An isoleucine on a helix of the target, a putative acetyltransferase from Sulfitobacter, lay where the CDR loops of a nanobody converged. All structures and binding effects described here came from computation, with nothing measured.

Target sequence: MITISKADHAAQDIQDLAIAHASFCDGTSPSESCHRLPIECLRTPDLIVWAAYEGDVLLGIGALKTLSDGGGEIKSMHTTEQARGRGVAKAMLLHLIKEAESANMTVLSLETGTHPAFAPARALYTRFEFNECPPFGDYVVDPHSVFMTRKLSVLEIAE

Starting nanobody: QVQLVESGGGLVQAGGSLRLSCTASGRTDSILGMAWFRQAPGKEREFLATVIVRTGGTYYMDSVKGRFTISRDKGKNTVYLQMDSLKPEDTAVYYCTALVAEGGWKKYWGQGTQVTVSS

A model of the two together, with the target as the first chain:
């Protein structure tokens, strides 16, 4: 059974997966360096990191950032090799959507890659009603980036 | 400061094998992980594989899983990429990277080594 809970940033398995994620990322941009260890770059007041486990085995991480406009951003989605074919990315995405809704966010956005290797991720996001959008927040147009967004559920008002 | 030198590139026929090496020098005791990327002419640079120094854990891009193997020689600060069943589309410049703890972290890149796979 896959369980998802807030990540313990001190846990060694979480730190190792954050290193794997940082090693995976391309380029020499700010995402290539940070003044803290990779997991500590994810410790900010506006970002919650979630971890997916089966028993004691870490399967993946994903993060939800609160944006200043009341929306959310999905960040740092990464899974282990042990997680392949087990629906961990889907489970994490569903969890982050539910967390964003519980936080009364009206929109949820993300950045992903244009490279064919990211096509499964783009397909997953499309199945969950994300659509391409212009860059958001501090992002700029980048030929290697695809930006996607979806609206979140609003509370119905009944009389 | 970390310096990375790749070697082992060259010309090989389709179906053949090559082993790339990348040796790190300088402040190597702070290396957290090492990885391989490649870039074919006119294409985006793409991630291939990484190994985590603490655990030896490995991660691979789907396109090379089963054909490429990353491994590390702890005693020589060297990472290898064993490439089997090579295809013409594997033709590229192959780059080694190291993720280094320096107050936070920084990624270092090698110069690259050319691999050419002929049909």
């Amino acid at each position: 059974m896959i369980t998802i809970s807030k990540a313990d940033h001190a846990a060694q398995d979480i730190q190792d997966l954050a290193i794997a994620h940082a090693s995976f990322c391309d380029g020499t941009s700010p995402s290539e360096s940070c003044h803290r260890l990779p997991i500590e770059c994810l410790r900010t007041p506006d970002l919650i990191v979630w971890a997916a486990y089966e028993g004691d085995v870490l399967l993946g991480i994903g993060a939800l950032k609160t944006l200043s406009d009341g929306g959310g951003e999905i960040k740092s989605m990464h899974t282990t090799e042990q997680a392949r074919g087990r629906g961990v990315a889907k489970a994490m995405l569903l969890h982050l959507i539910k967390e964003a809704e519980s936080a009364n966010m009206t929109v949820l956005s993300l950045e992903t890659g244009t490279h064919p290797a990211f096509a499964p991720a783009r397909a997953l996001y499309t199945r969950f009603e994300f659509n391409e959008c212009p860059p958001f927040g501090d992002y700029v147009v980048d030929p290697h980036s695809v930006f996607m967004t979806r609206k979140l559920s609003v509370l119905e008002i009944a009389e | 400061q970390v310096q990375l030198v790749e070697s082992g590139g060259g010309l090989v026929q389709a179906g053949g094998s090559l082993r790339l090496s990348c040796t790190a020098s300088g402040r190597t005791d702070s290396i957290l992980g090492m990885a391989w990327f490649r870039q074919a002419p006119g294409k985006e640079r793409e991630f291939l594989a990484t190994v985590i120094v603490r655990t030896g854990g490995t991660y691979y891009m789907d396109s090379v899983k089963g054909r490429f193997t990353i491994s590390r020689d702890k005693g020589k600060n060297t990472v290898y990429l064993q490439m089997d069943s090579l295809k013409p589309e594997d033709t590229a410049v192959y780059y080694c990277t190291a993720l280094v703890a320096e107050g936070g972290w920084k990624k270092y890149w090698g110069q690259g080594t050319q691999v050419t796979v002929s049909s």

Numbering runs sequentially along each chain, without an antibody scheme. That isoleucine, target Ile19, was surrounded by binder Leu32, Ile52 and Leu99. The binder's framework met target Phe24, while CDR3 reached the stretch from target Cys34 to Pro38.

Round 1 tried p.Ile52Trp in CDR2, and the predicted outcome was a loss of affinity. Binder Ile52 had rested against target Ile19 and Ala20, whereas the variant could not be placed reliably. The indole was probably too bulky for that part of the helix, and the change was dropped.

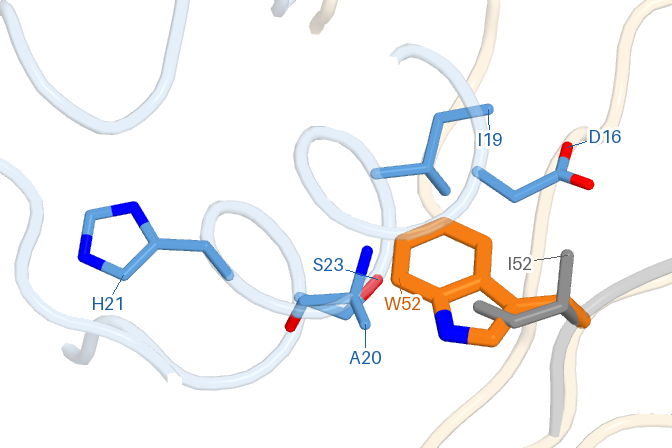
The change p.Ile52Trp is overlaid on the earlier pose, with the old side chain gray, the new one orange and target residues, including Ile19 and Ala20, blue. Only one of the repeated predictions is pictured each time, with dashes for its possible hydrogen bonds; the text follows the consensus of the predictions, so the two can differ.

In round 2, p.Tyr59Phe in CDR2 basically left predicted binding where it was. Binder Tyr59 had leaned on target Ala20; phenylalanine only grazed target His78 and Thr79, while binder Thr50 picked up the Ala20 contact. The hydroxyl appeared dispensable, and the starting design remained the running best.

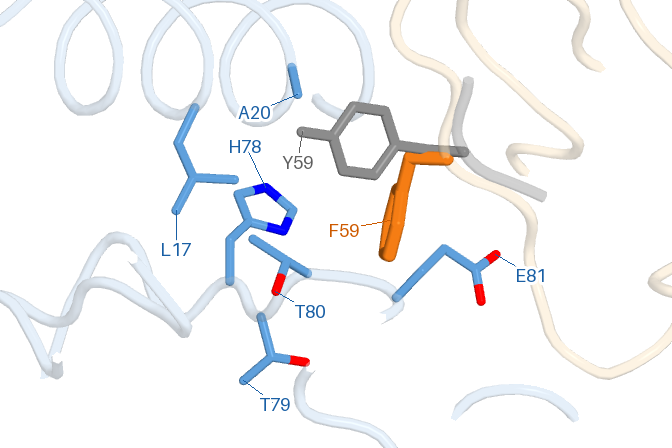
The change p.Tyr59Phe is shown with target Ala20, His78 and Thr79.

Round 3 made p.Leu99Ser in CDR3, which lowered affinity in silico. Binder Leu99 had covered target Ile19 and Ala22, and no dependable pose emerged with serine. A short polar side chain presumably could not cover this nonpolar patch, so leucine stayed.

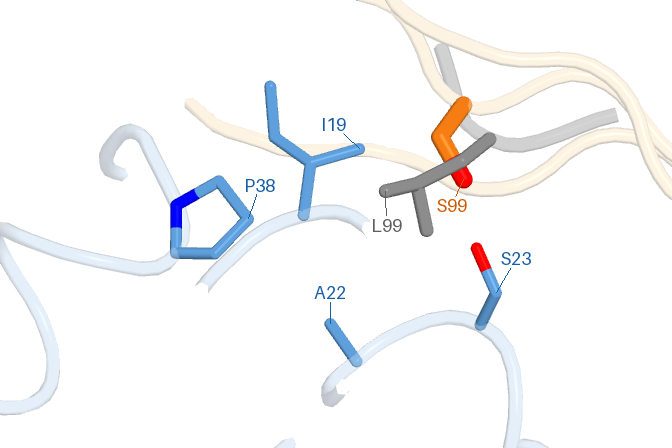
The change p.Leu99Ser is shown with target Ile19 and Ala22.

Round 4 set p.Gly103Gln/p.Trp105Tyr, both in CDR3, against the running best, and the predicted advantage went to the variant. Binder Trp105 had lain against target Ala22, Cys34, Leu37 and Pro38. Tyrosine kept Ala22 and Pro38, reached target Ser29 and Cys41, and made a backbone hydrogen bond with Ser29. Binder position 103 only brushed the target before and after, while binder Gly104 gained a main-chain hydrogen bond to target Cys34. The smaller ring may have let the loop settle better, but neither change was tested alone. Both were carried forward.

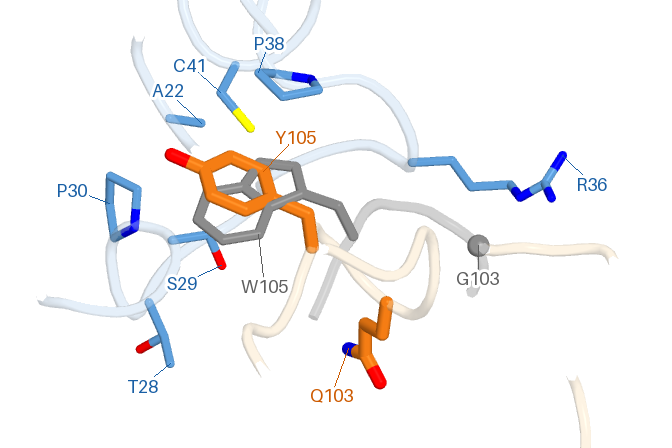
The changes p.Gly103Gln/p.Trp105Tyr are shown with target Ala22, Ser29, Pro38 and Cys41.

When p.Arg54Lys in CDR2 was modeled in round 5, the complex was stabilized. Lysine preserved arginine's packing and hydrogen bond with target Gln12 but gave up the salt bridge to target Asp16. Farther away, binder Arg45 gained a backbone hydrogen bond to target His115, and binder Glu44 let go of target His144. These exchanges did not clearly explain the gain. Lys54 joined the running best.

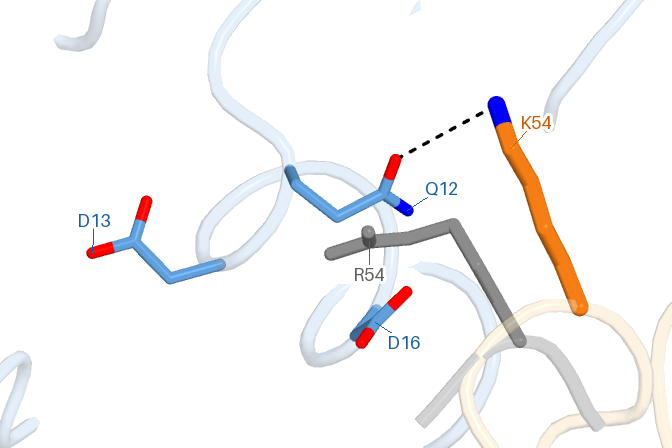
The change p.Arg54Lys is shown with target Gln12, Asp13 and Asp16.

With p.Leu32Ala/p.Tyr59Asp in round 6, the complex was predicted to form far less readily. Binder Leu32 in CDR1 had touched target Ile19 and Pro38, and binder Tyr59 had covered target Leu17 and Ala20. The variant had no trustworthy pose. Both changes removed nonpolar surface, and aspartate may also have been repelled by nearby target carboxylates. Their effects could not be separated, and neither was kept.

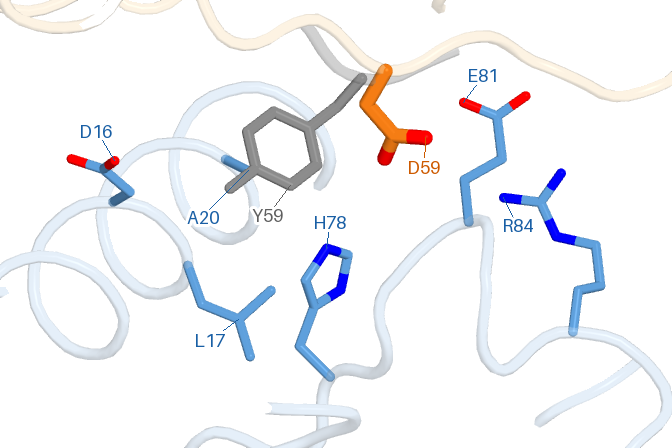
The change p.Tyr59Asp is shown with target Asp16, Leu17, Ala20 and Glu81.

Round 7 tried p.Ile52Lys, and the predicted outcome was a large loss of affinity. In the running best, binder Ile52 sat against target Asp16 and Ile19; with lysine, no convincing arrangement was found despite the neighboring negative charge. Taken with the tryptophan result, this suggested a need for a compact, nonpolar side chain. Isoleucine stayed.

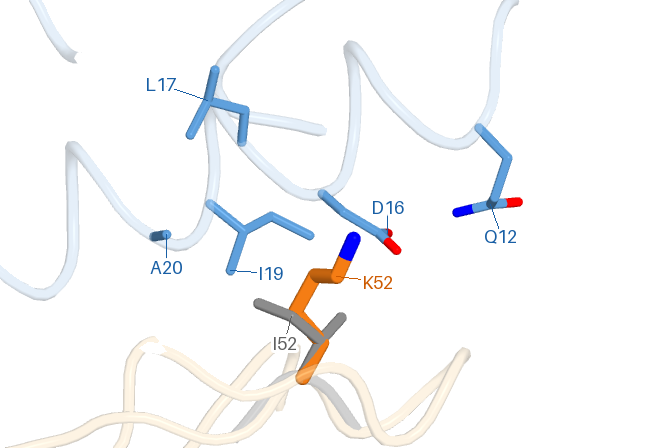
The change p.Ile52Lys is overlaid on the earlier pose beside target Asp16, Ile19 and Ala20.

In round 8, p.Tyr59His pushed computed binding essentially nowhere. Histidine held on to target Ala20 but lost tyrosine's contact with target Leu17. As with phenylalanine, another aromatic ring seemed an adequate substitute, and the running best was unchanged.

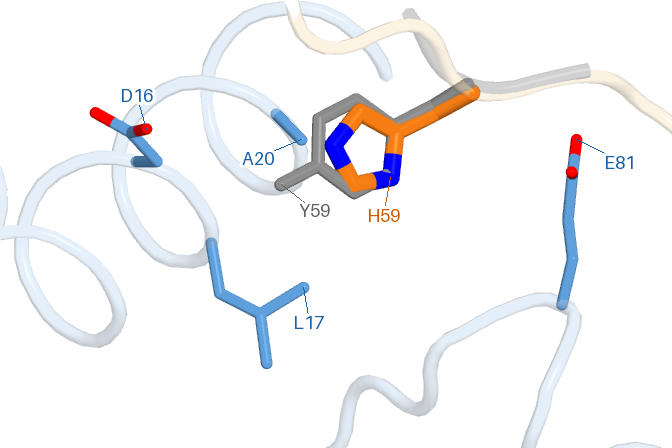
The change p.Tyr59His is shown with target Leu17 and Ala20.

Round 9 made p.Lys107Arg in CDR3, which sharply lowered affinity in silico. Binder Lys107 had hydrogen-bonded to the backbone of target Ser23 and Cys25. Arginine kept the Ser23 bond and formed a salt bridge with target Asp26, but the Cys25 bond disappeared, the binder shifted, and its Leu99 came off target Ile19. Lysine's compact ammonium group probably fitted among the backbone carbonyls in a way the broad, flat guanidinium could not. The change was discarded.

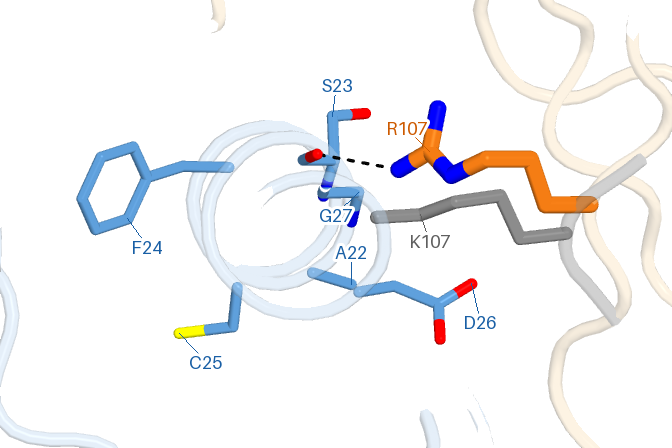
The change p.Lys107Arg is shown with target Ser23, Cys25 and Asp26.

Round 10 compared p.Leu99Tyr with the running best, which held a wide advantage in predicted binding. Leucine's fit against target Ile19 and Ala22 gave way to an uncertain pose. Since serine had also fared worse, the position seemed to require both leucine's moderate size and its nonpolar character. Leucine was retained.

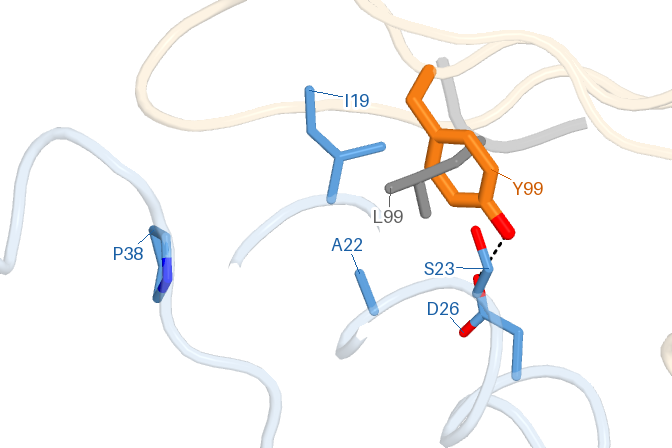
The change p.Leu99Tyr is shown with target Ile19, Ala22 and Ser23.

When p.Gly33Ala in CDR1 was modeled in round 11, the complex was about as stable as before. Glycine had skimmed target Ile19, and alanine skimmed target Ser23 as well. Binder Thr50 gained a hydrogen bond to that serine while binder Leu99 lost target Ile19, possibly an even trade. The change was not adopted.

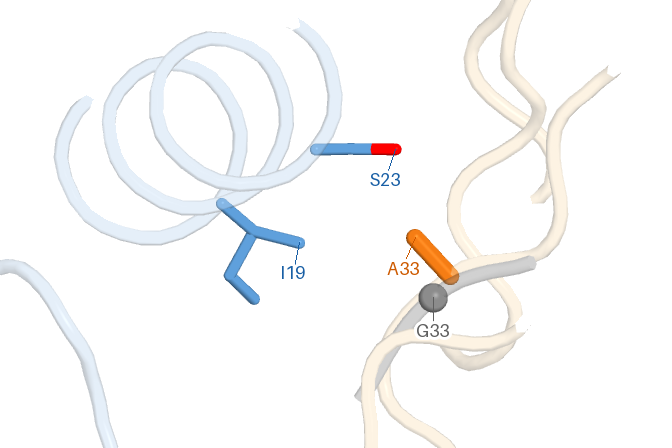
The change p.Gly33Ala is shown with target Ile19 and Ser23.

With p.Gly104Ala in CDR3, the complex of round 12 was expected to form less readily. Binder Gly104 had lightly touched target Cys34, His35 and Arg36. Alanine instead grazed target Pro38, the binder moved, and its Tyr59 lost target Leu17. Glycine permits close approaches and backbone turns that other residues resist, which may have mattered here, and it stayed.

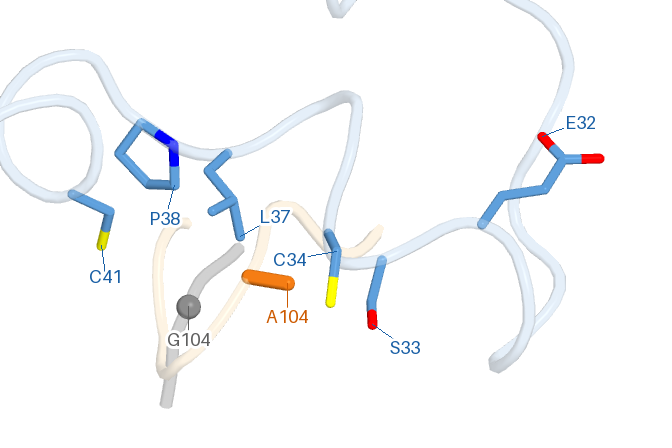
The change p.Gly104Ala is shown with target Cys34, Leu37 and Pro38.

Round 13 tried p.Gln103Asn/p.Tyr105Phe, and the predicted outcome was a loss of affinity. Asparagine gave up glutamine's faint contact with target Glu32, Ser33 and Cys34. Phenylalanine kept target Ala22, Pro38 and Cys41 and added Cys34 and Leu37, while binder Arg45 lost its backbone hydrogen bond to target His115. The missing hydroxyl, the shorter amide side chain or both may have outweighed the broader packing. The pair was set aside.

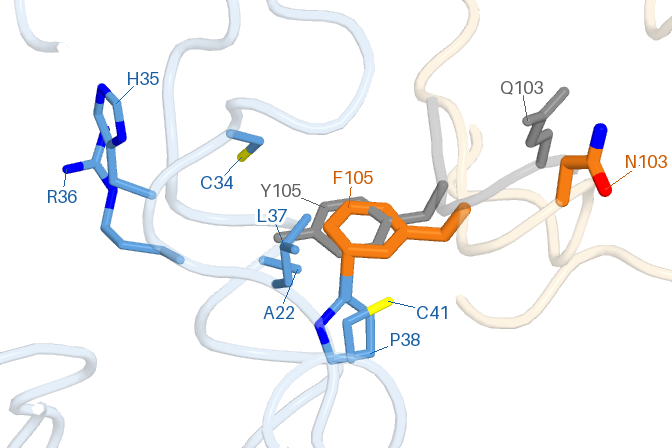
The changes p.Gln103Asn/p.Tyr105Phe are shown with target Ala22, Cys34, Leu37 and Pro38.

In round 14, p.Gly104Leu pushed predicted binding downward. Leucine replaced glycine's light contacts with packing against target Leu37, but the pose moved again. Binder Tyr59 and Met61 came away from target Leu17 and Phe24, respectively, and binder Asp62 approached the like charge of target Glu81. As with alanine, adding a side chain here appeared to disturb distant contacts, so glycine remained.

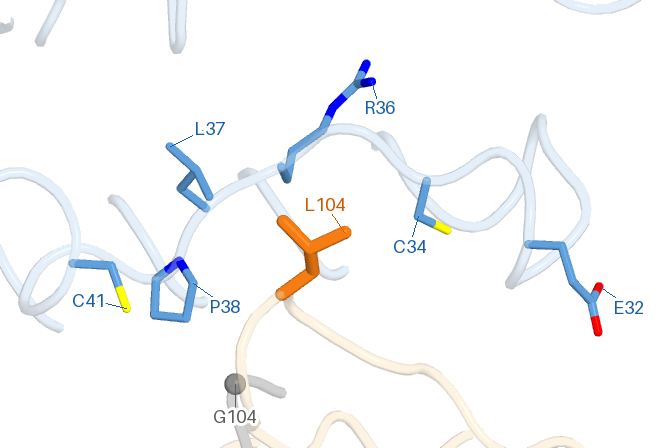
The change p.Gly104Leu is shown with target Cys34, Arg36 and Leu37.

Round 15 made p.Gly57Arg in CDR2, which raised affinity in silico. Binder Gly57 had made no lasting contact, whereas arginine lay against target Asp13 and formed a salt bridge with target Asp16. Binder Tyr59 also gained contacts with target Asp16 and Thr80. The long, positive side chain plausibly suited this acidic end of the helix, supplying a charge pairing like the one lost in round 5. The change was kept.

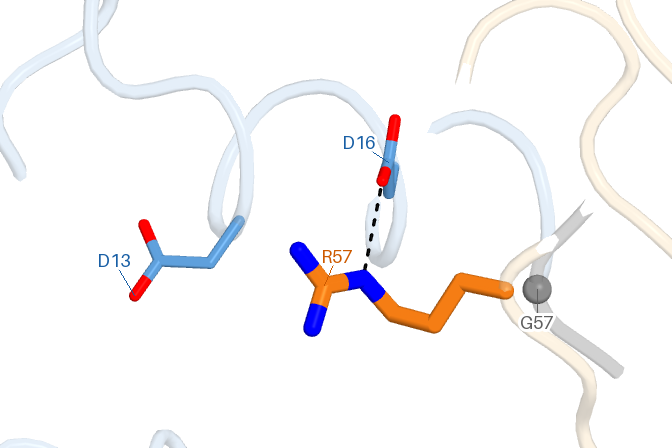
The change p.Gly57Arg is shown with target Asp13 and Asp16.

The best design overall carried p.Arg54Lys/p.Gly57Arg/p.Gly103Gln/p.Trp105Tyr and was predicted to bind far better than the starting nanobody.

Final sequence: QVQLVESGGGLVQAGGSLRLSCTASGRTDSILGMAWFRQAPGKEREFLATVIVKTGRTYYMDSVKGRFTISRDKGKNTVYLQMDSLKPEDTAVYYCTALVAEQGYKKYWGQGTQVTVSS

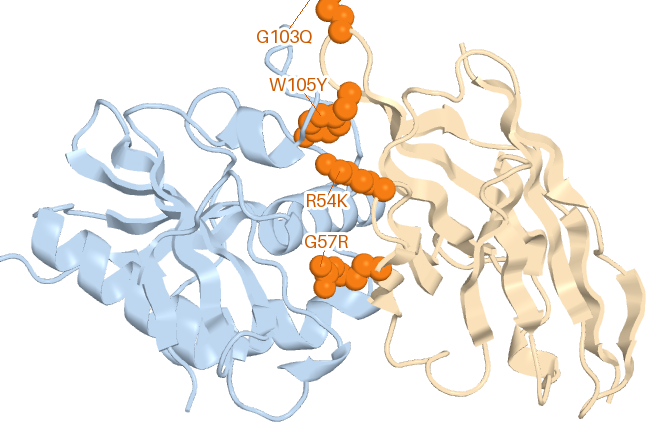
The whole final complex is shown with the target pale blue, the binder pale orange and side chains that differ from the start as orange spheres.

For this target, the predictions favored medium-sized aliphatic side chains around its Ile19, supplied by binder Ile52, Leu99 and probably Leu32. Toward the acidic end of that helix they favored binder Lys54 beside target Gln12 and binder Arg57 paired with target Asp16, while tyrosine, phenylalanine and histidine served about equally at binder position 59. In CDR3 they favored Gln103 together with Tyr105, glycine at 104, and Lys107 against the target's backbone. Binder framework residues Phe37, Phe47 and Met61 enclosed target Phe24, although they were never varied. The predictions argued against bulk or charge at binder position 52, a small polar or large aromatic residue at 99, alanine at 32 combined with aspartate at 59, asparagine at 103 combined with phenylalanine at 105, a side chain at 104, and even the seemingly conservative arginine at 107.